Researcher: Which surface of the DUF86 domain-containing protein from Cruoricaptor ignavus does this antibody Fv cover?

The target is MKPEDEARLQHILDSADKILEIYSEVDFRKFSEDWRSQDLMIRHFEIIGEAAKHLSEELRNEYDDVEWRAVMGMRNLLIHQYFEVDVATVWNTVSWDLKPFKQKIEGILAKENKA

The starting Fv is VH: EVQLQQSGADLVKPGASVKLSCTASGFSDYIPIFHWVKQRPEQGLEWIGRIYPEQDYTKYDPKFQGKATITTDTSSNTAYLQLSSLTSEDTAVYYCASGNSFFNRPFQYWGQGTSVTVSS VL: DIQMTQSPASLSASVGETVTITCRASGNIYDTLAWYQQKQGKSPQLLVYSADNLKDGVPSRFSGSGSGTQYSLKINSLQPEDFGSYYCQHDYRLRVTFGGGTKLEIK

A model of the two together, with the target as the first chain:
Amino acid sequence: MKPEDEARLQHILDSADKILEIYSEVDFRKFSEDWRSQDLMIRHFEIIGEAAKHLSEELRNEYDDVEWRAVMGMRNLLIHQYFEVDVATVWNTVSWDLKPFKQKIEGILAKENKA
Amino acid sequence: EVQLQQSGADLVKPGASVKLSCTASGFSDYIPIFHWVKQRPEQGLEWIGRIYPEQDYTKYDPKFQGKATITTDTSSNTAYLQLSSLTSEDTAVYYCASGNSFFNRPFQYWGQGTSVTVSS
Amino acid sequence: DIQMTQSPASLSASVGETVTITCRASGNIYDTLAWYQQKQGKSPQLLVYSADNLKDGVPSRFSGSGSGTQYSLKINSLQPEDFGSYYCQHDYRLRVTFGGGTKLEIK
């Protein structure tokens, strides 16, 4: 695995962990009322999407069970709709999509480090 | 094995209301997001709205504000579409739909449709 | 509101031909586009999501393409089971809008 790809996968995990920390500290009602938590969570989704764009095509093709296009496009869905952000959508992305994605990224790092 | 099972056909009079149901099964331990879609005879598809059952949060297309009310019963994994003040323009097949992944938000799963006929 | 213009509204083609259906958005929808097939009397079925991702189990003769405001569904080597209606759909800004549909009839 290229050192650049390993670093970007680690950046993805770091941002995923920060989103999960916010998610664990509040419930949906509190999240819906707290623009700071919303912005911080969206900020880290942006970082994940940007890091995924800079992964090598070789890595993305090897681990094609990850929905890389969806991950890379997530910023557009969340940020370009910033003015009218649907807070329920942001919140549910954590439990439905981010947690499974994080597990897949952890699996990639584990497999590549054993080689 | 994911299924969206809808209630049966309805024949109703103008001015009345109708309540349609859509029950989800095969979705692990969570209640999916439900969408409702209208299709008039020989016409295209129109999105009515969606509900996030866990947050009890709804979004409607502006065209259906005041016409449609979407609710859920989380204990039975069921969403409902209530249509009020029925007219002939409400004669249609109504579909419920849901997606496999929230990122993609495609309608991967569709109910079989429920026919509503408004007759004078 | 971002409008969707789907064309053509109807199309006749022979088995074995290649056809293309197009959708144009009135503004950038950032690849939040899906294609559905609906056979007579049946529910719609997802074909393509995120503009160019083929859903599992859909024949490879179907392909999606496009970006920005212009998107296409291409069907290579039409089969008898491909006739029916086709719809594009975007969900940009979490609002769902369908195109007007294309009725594909096999000659």
């Amino acid at each position: 695995m290229k050192p650049e790809d390993e670093a970007r996968l680690q950046h993805i995990l770091d941002s995923a962990d920060k989103i999960l920390e916010i998610y664990s500290e509040v419930d949906f009602r509190k999240f819906s009322e707290d623009w700071r938590s919303q912005d911080l969570m969206i900020r880290h989704f942006e970082i994940i999407g940007e890091a995924a764009k800079h992964l090598s095509e070789e890595l993305r093709n090897e681990y094609d069970d990850v929905e890389w296009r969806a991950v890379m496009g997530m910023r557009n869905l969340l940020i370009h709709q910033y003015f009218e952000v649907d807070v329920a959508t942001v919140w549910n992305t954590v439990s439905w999509d981010l947690k499974p994605f994080k597990q897949k990224i952890e699996g990639i790092l584990a497999k590549e480090n054993k080689a | 094995e994911v299924q969206l099972q809808q209630s049966g056909a309805d024949l109703v009079k103008p001015g009345a209301s109708v309540k349609l149901s859509c029950t989800a099964s095969g979705f692990s331990d969570y209640i999916p997001i439900f969408h409702w879609v209208k299709q008039r005879p020989e016409q295209g598809l129109e999105w009515i709205g969606r509900i996030y059952p866990e947050q009890d949060y709804t979004k409607y297309d502006p065209k259906f504000q005041g016409k449609a009310t979407i609710t859920t019963d989380t204990s039975s994994n069921t969403a409902y579409l209530q249509l009020s003040s029925l007219t002939s323009e409400d004669t249609a097949v109504y579909y419920c739909a849901s997606g496999n992944s929230f990122f993609n938000r495609p309608f991967q799963y569709w109910g079989q449709g429920t026919s509503v006929t408004v007759s004078s | 509101d971002i409008q969707m213009t789907q064309s053509p509204a109807s199309l006749s083609a022979s088995v074995g031909e290649t056809v293309t259906i197009t959708c144009r958005a009135s503004g950038n929808i950032y690849d939040t586009l899906a294609w559905y097939q609906q056979k007579q009397g049946k529910s719609p079925q997802l074909l393509v999501y995120s503009a160019d991702n083929l859903k599992d189990g859909v024949p490879s003769r179907f392909s999606g393409s496009g970006s920005g405001t212009q998107y296409s569904l291409k069907i290579n080597s039409l089969q008898p089971e491909d006739f029916g209606s086709y719809y594009c759909q975007h969900d940009y800004r979490l609002r769902v809008t369908f195109g007007g549909g294309t009725k594909l009839e096999i000659k």

Modeller: Mostly helices, plus a loop carrying the acidic E84 and D86. The heavy chain (HC) covers D86 through D97 and reaches F28 and M74, while the light chain (LC) runs from R69 to T89. Numbering is sequential along each chain. Every structure and outcome here is a computed prediction, with no experiment behind it.

Researcher: What does HC Q55Y do as a first step?

Modeller: It is predicted to impair binding, so the starting design remains the parent. The glutamine rests against target F28 and hydrogen-bonds to N92. The tyrosine variant has no reliable pose, but a rigid ring may fit poorly where a slender amide serves both partners.

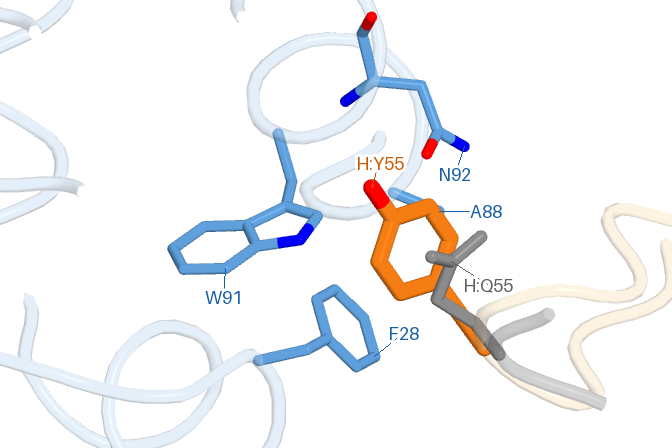
HC Q55Y, overlaid on the parent's pose near target F28 and N92, with the old side chain gray, the new orange and the target blue. The close-ups each come from a single predicted structure, whose polar contacts are dashed; the text follows the consensus of the predictions, so the two can differ.

Researcher: And HC R105Y with LC Y30F and L94P?

Modeller: Predicted affinity falls, and the parent stays. HC R105 grazes target L77, LC Y30 lies against N76 and H80, and LC L94 meets D86 and T89. Proline might distort its loop, but the variant's placement is too uncertain to blame any one mutation.

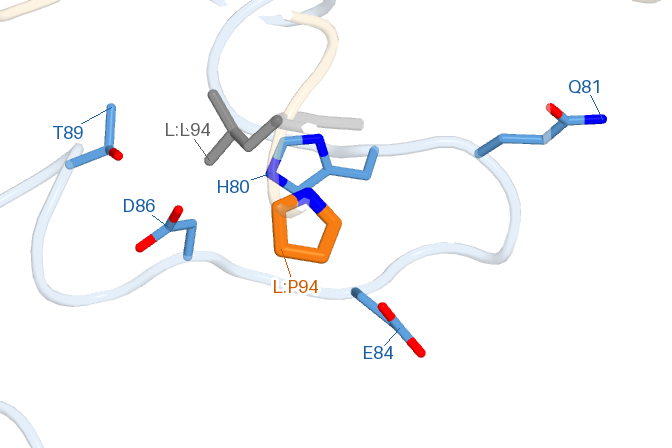
LC L94P near target E84, D86 and T89.

Researcher: What about HC Y52L with LC D31T and L94S?

Modeller: That set comes out behind in the prediction and is dropped. It removes HC Y52's hydrogen bonds to target D86 and T89, LC D31's salt bridge to R69, and the leucine at LC 94. The losses may add up, though no dependable pose confirms it.

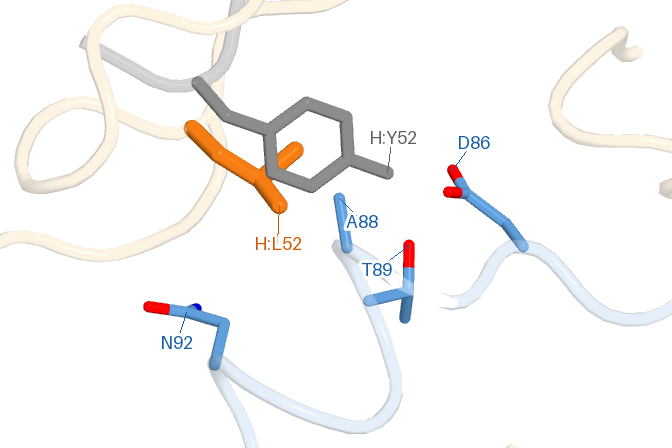
HC Y52L near target D86, A88 and T89.

Researcher: HC Y57N alone?

Modeller: The modelled interface improves, making this the parent. The tyrosine presses on target D86 and A88, whereas asparagine only brushes D86. HC Q55 gains contact with A88, and HC Y52 lets go of D86. Perhaps a smaller residue eases crowding, but the contacts give no clear reason.

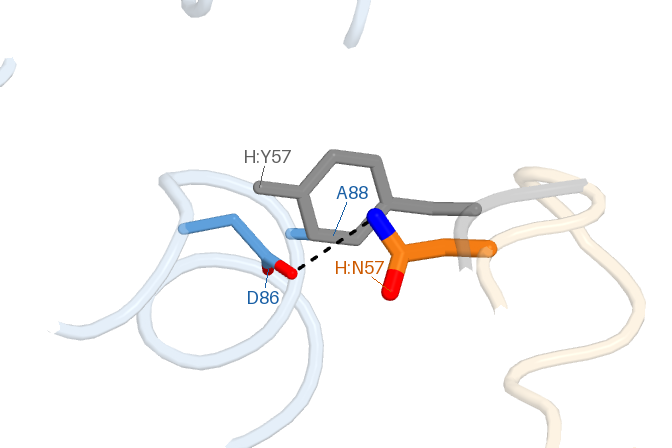
HC Y57N beside target D86 and A88.

Researcher: Next, LC Y30N and D31E?

Modeller: Predicted affinity holds level, so the parent stays. Position 30 trades target H80 for N76, and the longer glutamate fails to keep the R69 salt bridge. That bridge therefore looks dispensable here.

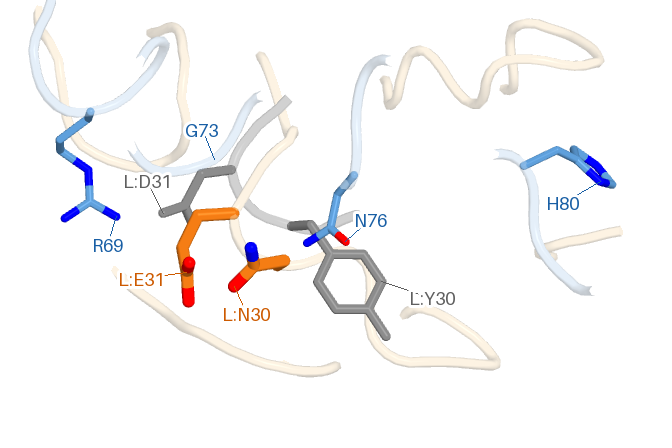
LC Y30N and D31E near target R69, N76 and H80.

Researcher: LC Y30G with R93K?

Modeller: The pair is predicted to weaken binding and is set aside. LC Y30 touches target H80, while LC R93 lies along Q81 and forms a salt bridge with E84. Glycine loses the ring, and lysine keeps the charge with fewer hydrogen-bond donors. Either could matter, as the new pose is unresolved.

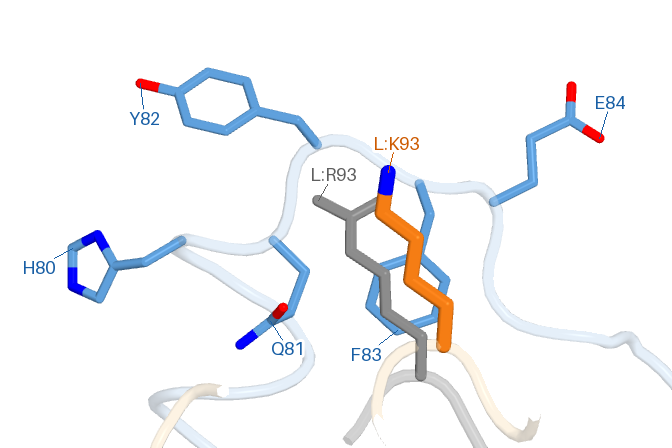
LC R93K near target H80, Q81 and E84.

Researcher: How do LC T32A, S50Y and L94I fare?

Modeller: Predicted affinity rises, and all three enter the parent. Tyrosine covers target R69 and A70, which serine hardly reaches. Alanine eases off L77, and position 94 shifts from V85 and T89 to E84. A ring lying along arginine is plausible chemistry, but its share of the gain is unknown.

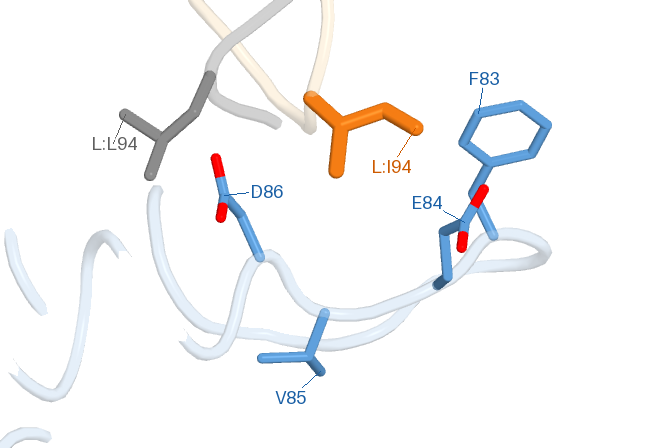
LC L94I near target E84 and V85, with the old binder overlaid on the new pose.

Researcher: Then HC G99D and LC Y50L?

Modeller: The prediction barely moves, and neither is kept. HC G99 skims target W96, and aspartate finds no stable partner. Leucine still covers R69 and A70, suggesting that LC 50 can use nonpolar bulk without a ring.

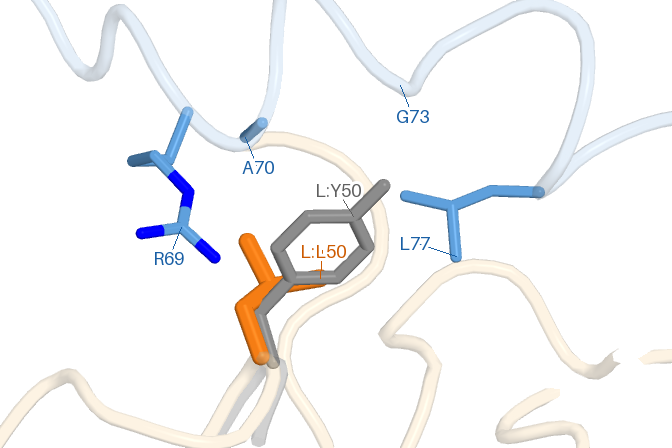
LC Y50L beside target R69 and A70.

Researcher: HC Y52N and S101N, plus LC R93T?

Modeller: The modelled interface deteriorates sharply, so the parent stands. HC Y52 contacts target A88, T89 and N92, with a hydrogen bond to T89. HC S101 only grazes D97, as LC R93 does Q81. The variant cannot be placed with confidence, leaving the cause open.

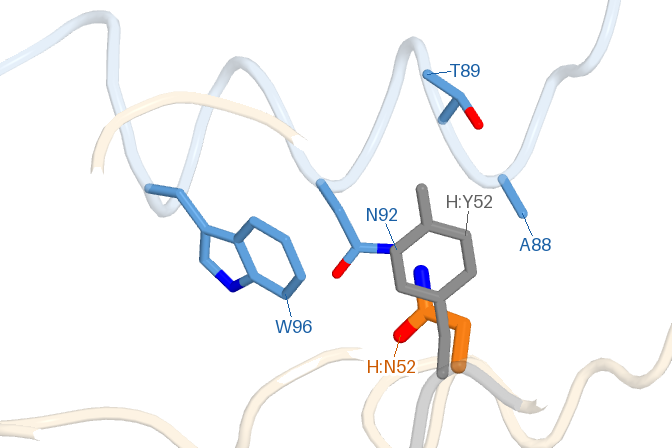
HC Y52N near target A88, T89 and N92, overlaid on the parent's pose.

Researcher: What happens with HC F102L and F103W?

Modeller: They are predicted to strengthen binding, and both join the parent. Position 102 moves from target D97 and F101 to N92 and W96. Tryptophan keeps V71 and M74, gives up A70, and adds T93, D97 and F101. Both backbones now hydrogen-bond to D97, as does HC S101. The larger ring plausibly fills this greasy patch while leucine makes room, though neither appears alone.

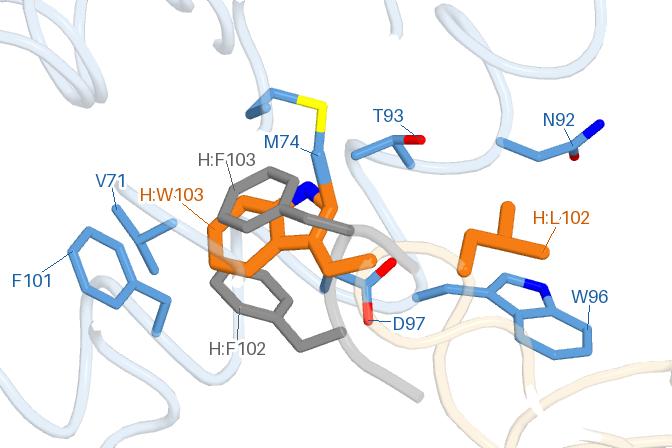
HC F102L and F103W among target V71, M74, W96, D97 and F101.

Researcher: HC Y52S with LC I94V?

Modeller: Predicted binding is about unchanged, and the parent stays. Serine loses the hydrogen bond to target T89 and scarcely reaches D86 and A88, while LC 94 moves from D86 to E84. New backbone hydrogen bonds from HC S28 to W96 and HC D29 to S95 may compensate, so the tyrosine seems replaceable in this setting.

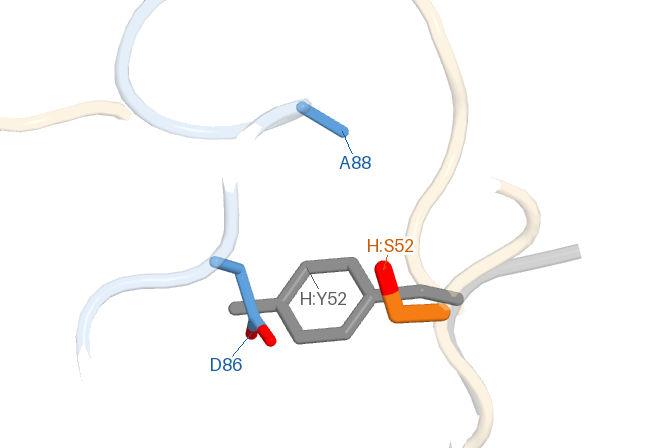
HC Y52S near target D86 and A88, with the old binder overlaid on the new pose.

Researcher: HC Y30F and G99R?

Modeller: They draw level with the parent in the prediction and are not kept. Phenylalanine rests on target W96 as tyrosine does, so the hydroxyl appears unnecessary. Arginine, like glycine, only skims W96.

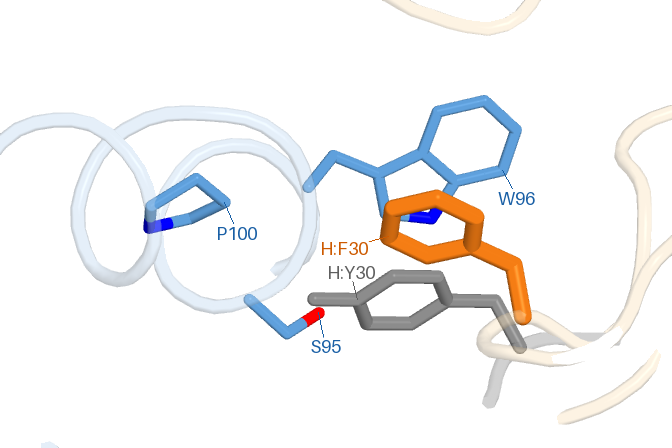
HC Y30F beside target W96.

Researcher: And HC I33L?

Modeller: No real change is predicted, so isoleucine stays. It touches target W96, whereas leucine has no lasting contact, which suggests this contact contributes little.

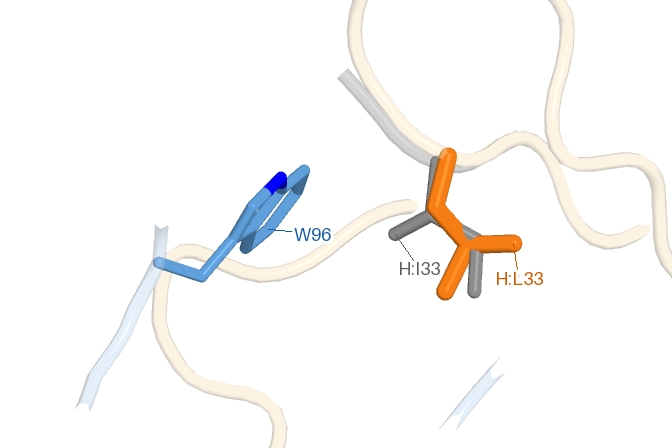
HC I33L near target W96.

Researcher: What of HC Q55W with N100W?

Modeller: This pair comes out behind in the prediction and is dropped. HC W55 loses target F28 and the N92 hydrogen bond, merely brushing R29. HC 100 goes from grazing W96 to a backbone hydrogen bond with N92, and LC D31 loses its R69 salt bridge. The result echoes HC Q55Y, although the second tryptophan may contribute.

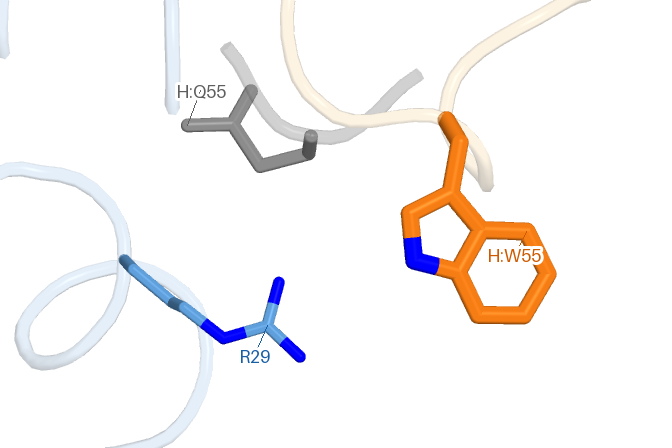
HC Q55W near target R29, with the old binder overlaid on the new pose.

Researcher: Which design is best overall?

Modeller: The one carrying HC Y57N, F102L and F103W with LC T32A, S50Y and L94I. Its predicted binding is far better than the start's, and its modelled interface is moderately confident.

Its sequence is VH: EVQLQQSGADLVKPGASVKLSCTASGFSDYIPIFHWVKQRPEQGLEWIGRIYPEQDNTKYDPKFQGKATITTDTSSNTAYLQLSSLTSEDTAVYYCASGNSLWNRPFQYWGQGTSVTVSS VL: DIQMTQSPASLSASVGETVTITCRASGNIYDALAWYQQKQGKSPQLLVYYADNLKDGVPSRFSGSGSGTQYSLKINSLQPEDFGSYYCQHDYRIRVTFGGGTKLEIK

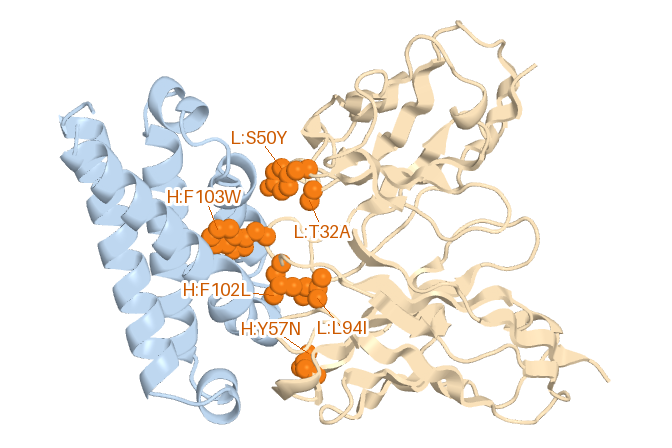
The final complex, with the target pale blue, the binder pale orange and the mutated side chains as orange spheres.

Researcher: So what does this target want from a binder?

Modeller: The predictions favor tryptophan at HC 103 against target V71, M74 and F101, paired with leucine at HC 102, with that loop hydrogen-bonding to D97. They favor glutamine at HC 55 for F28 and N92, asparagine over tyrosine at HC 57, an aromatic at HC 30 on W96, and tyrosine or leucine at LC 50 over R69 and A70.

Complementary charges persist in the best model: HC R50 with target D86, LC R93 with E84, and LC D31 and D52 with R69. The predictions argue against large aromatics at HC 55. They also suggest caution about replacing LC R93 or putting proline or serine at LC 94, though those mutations only appear in combinations.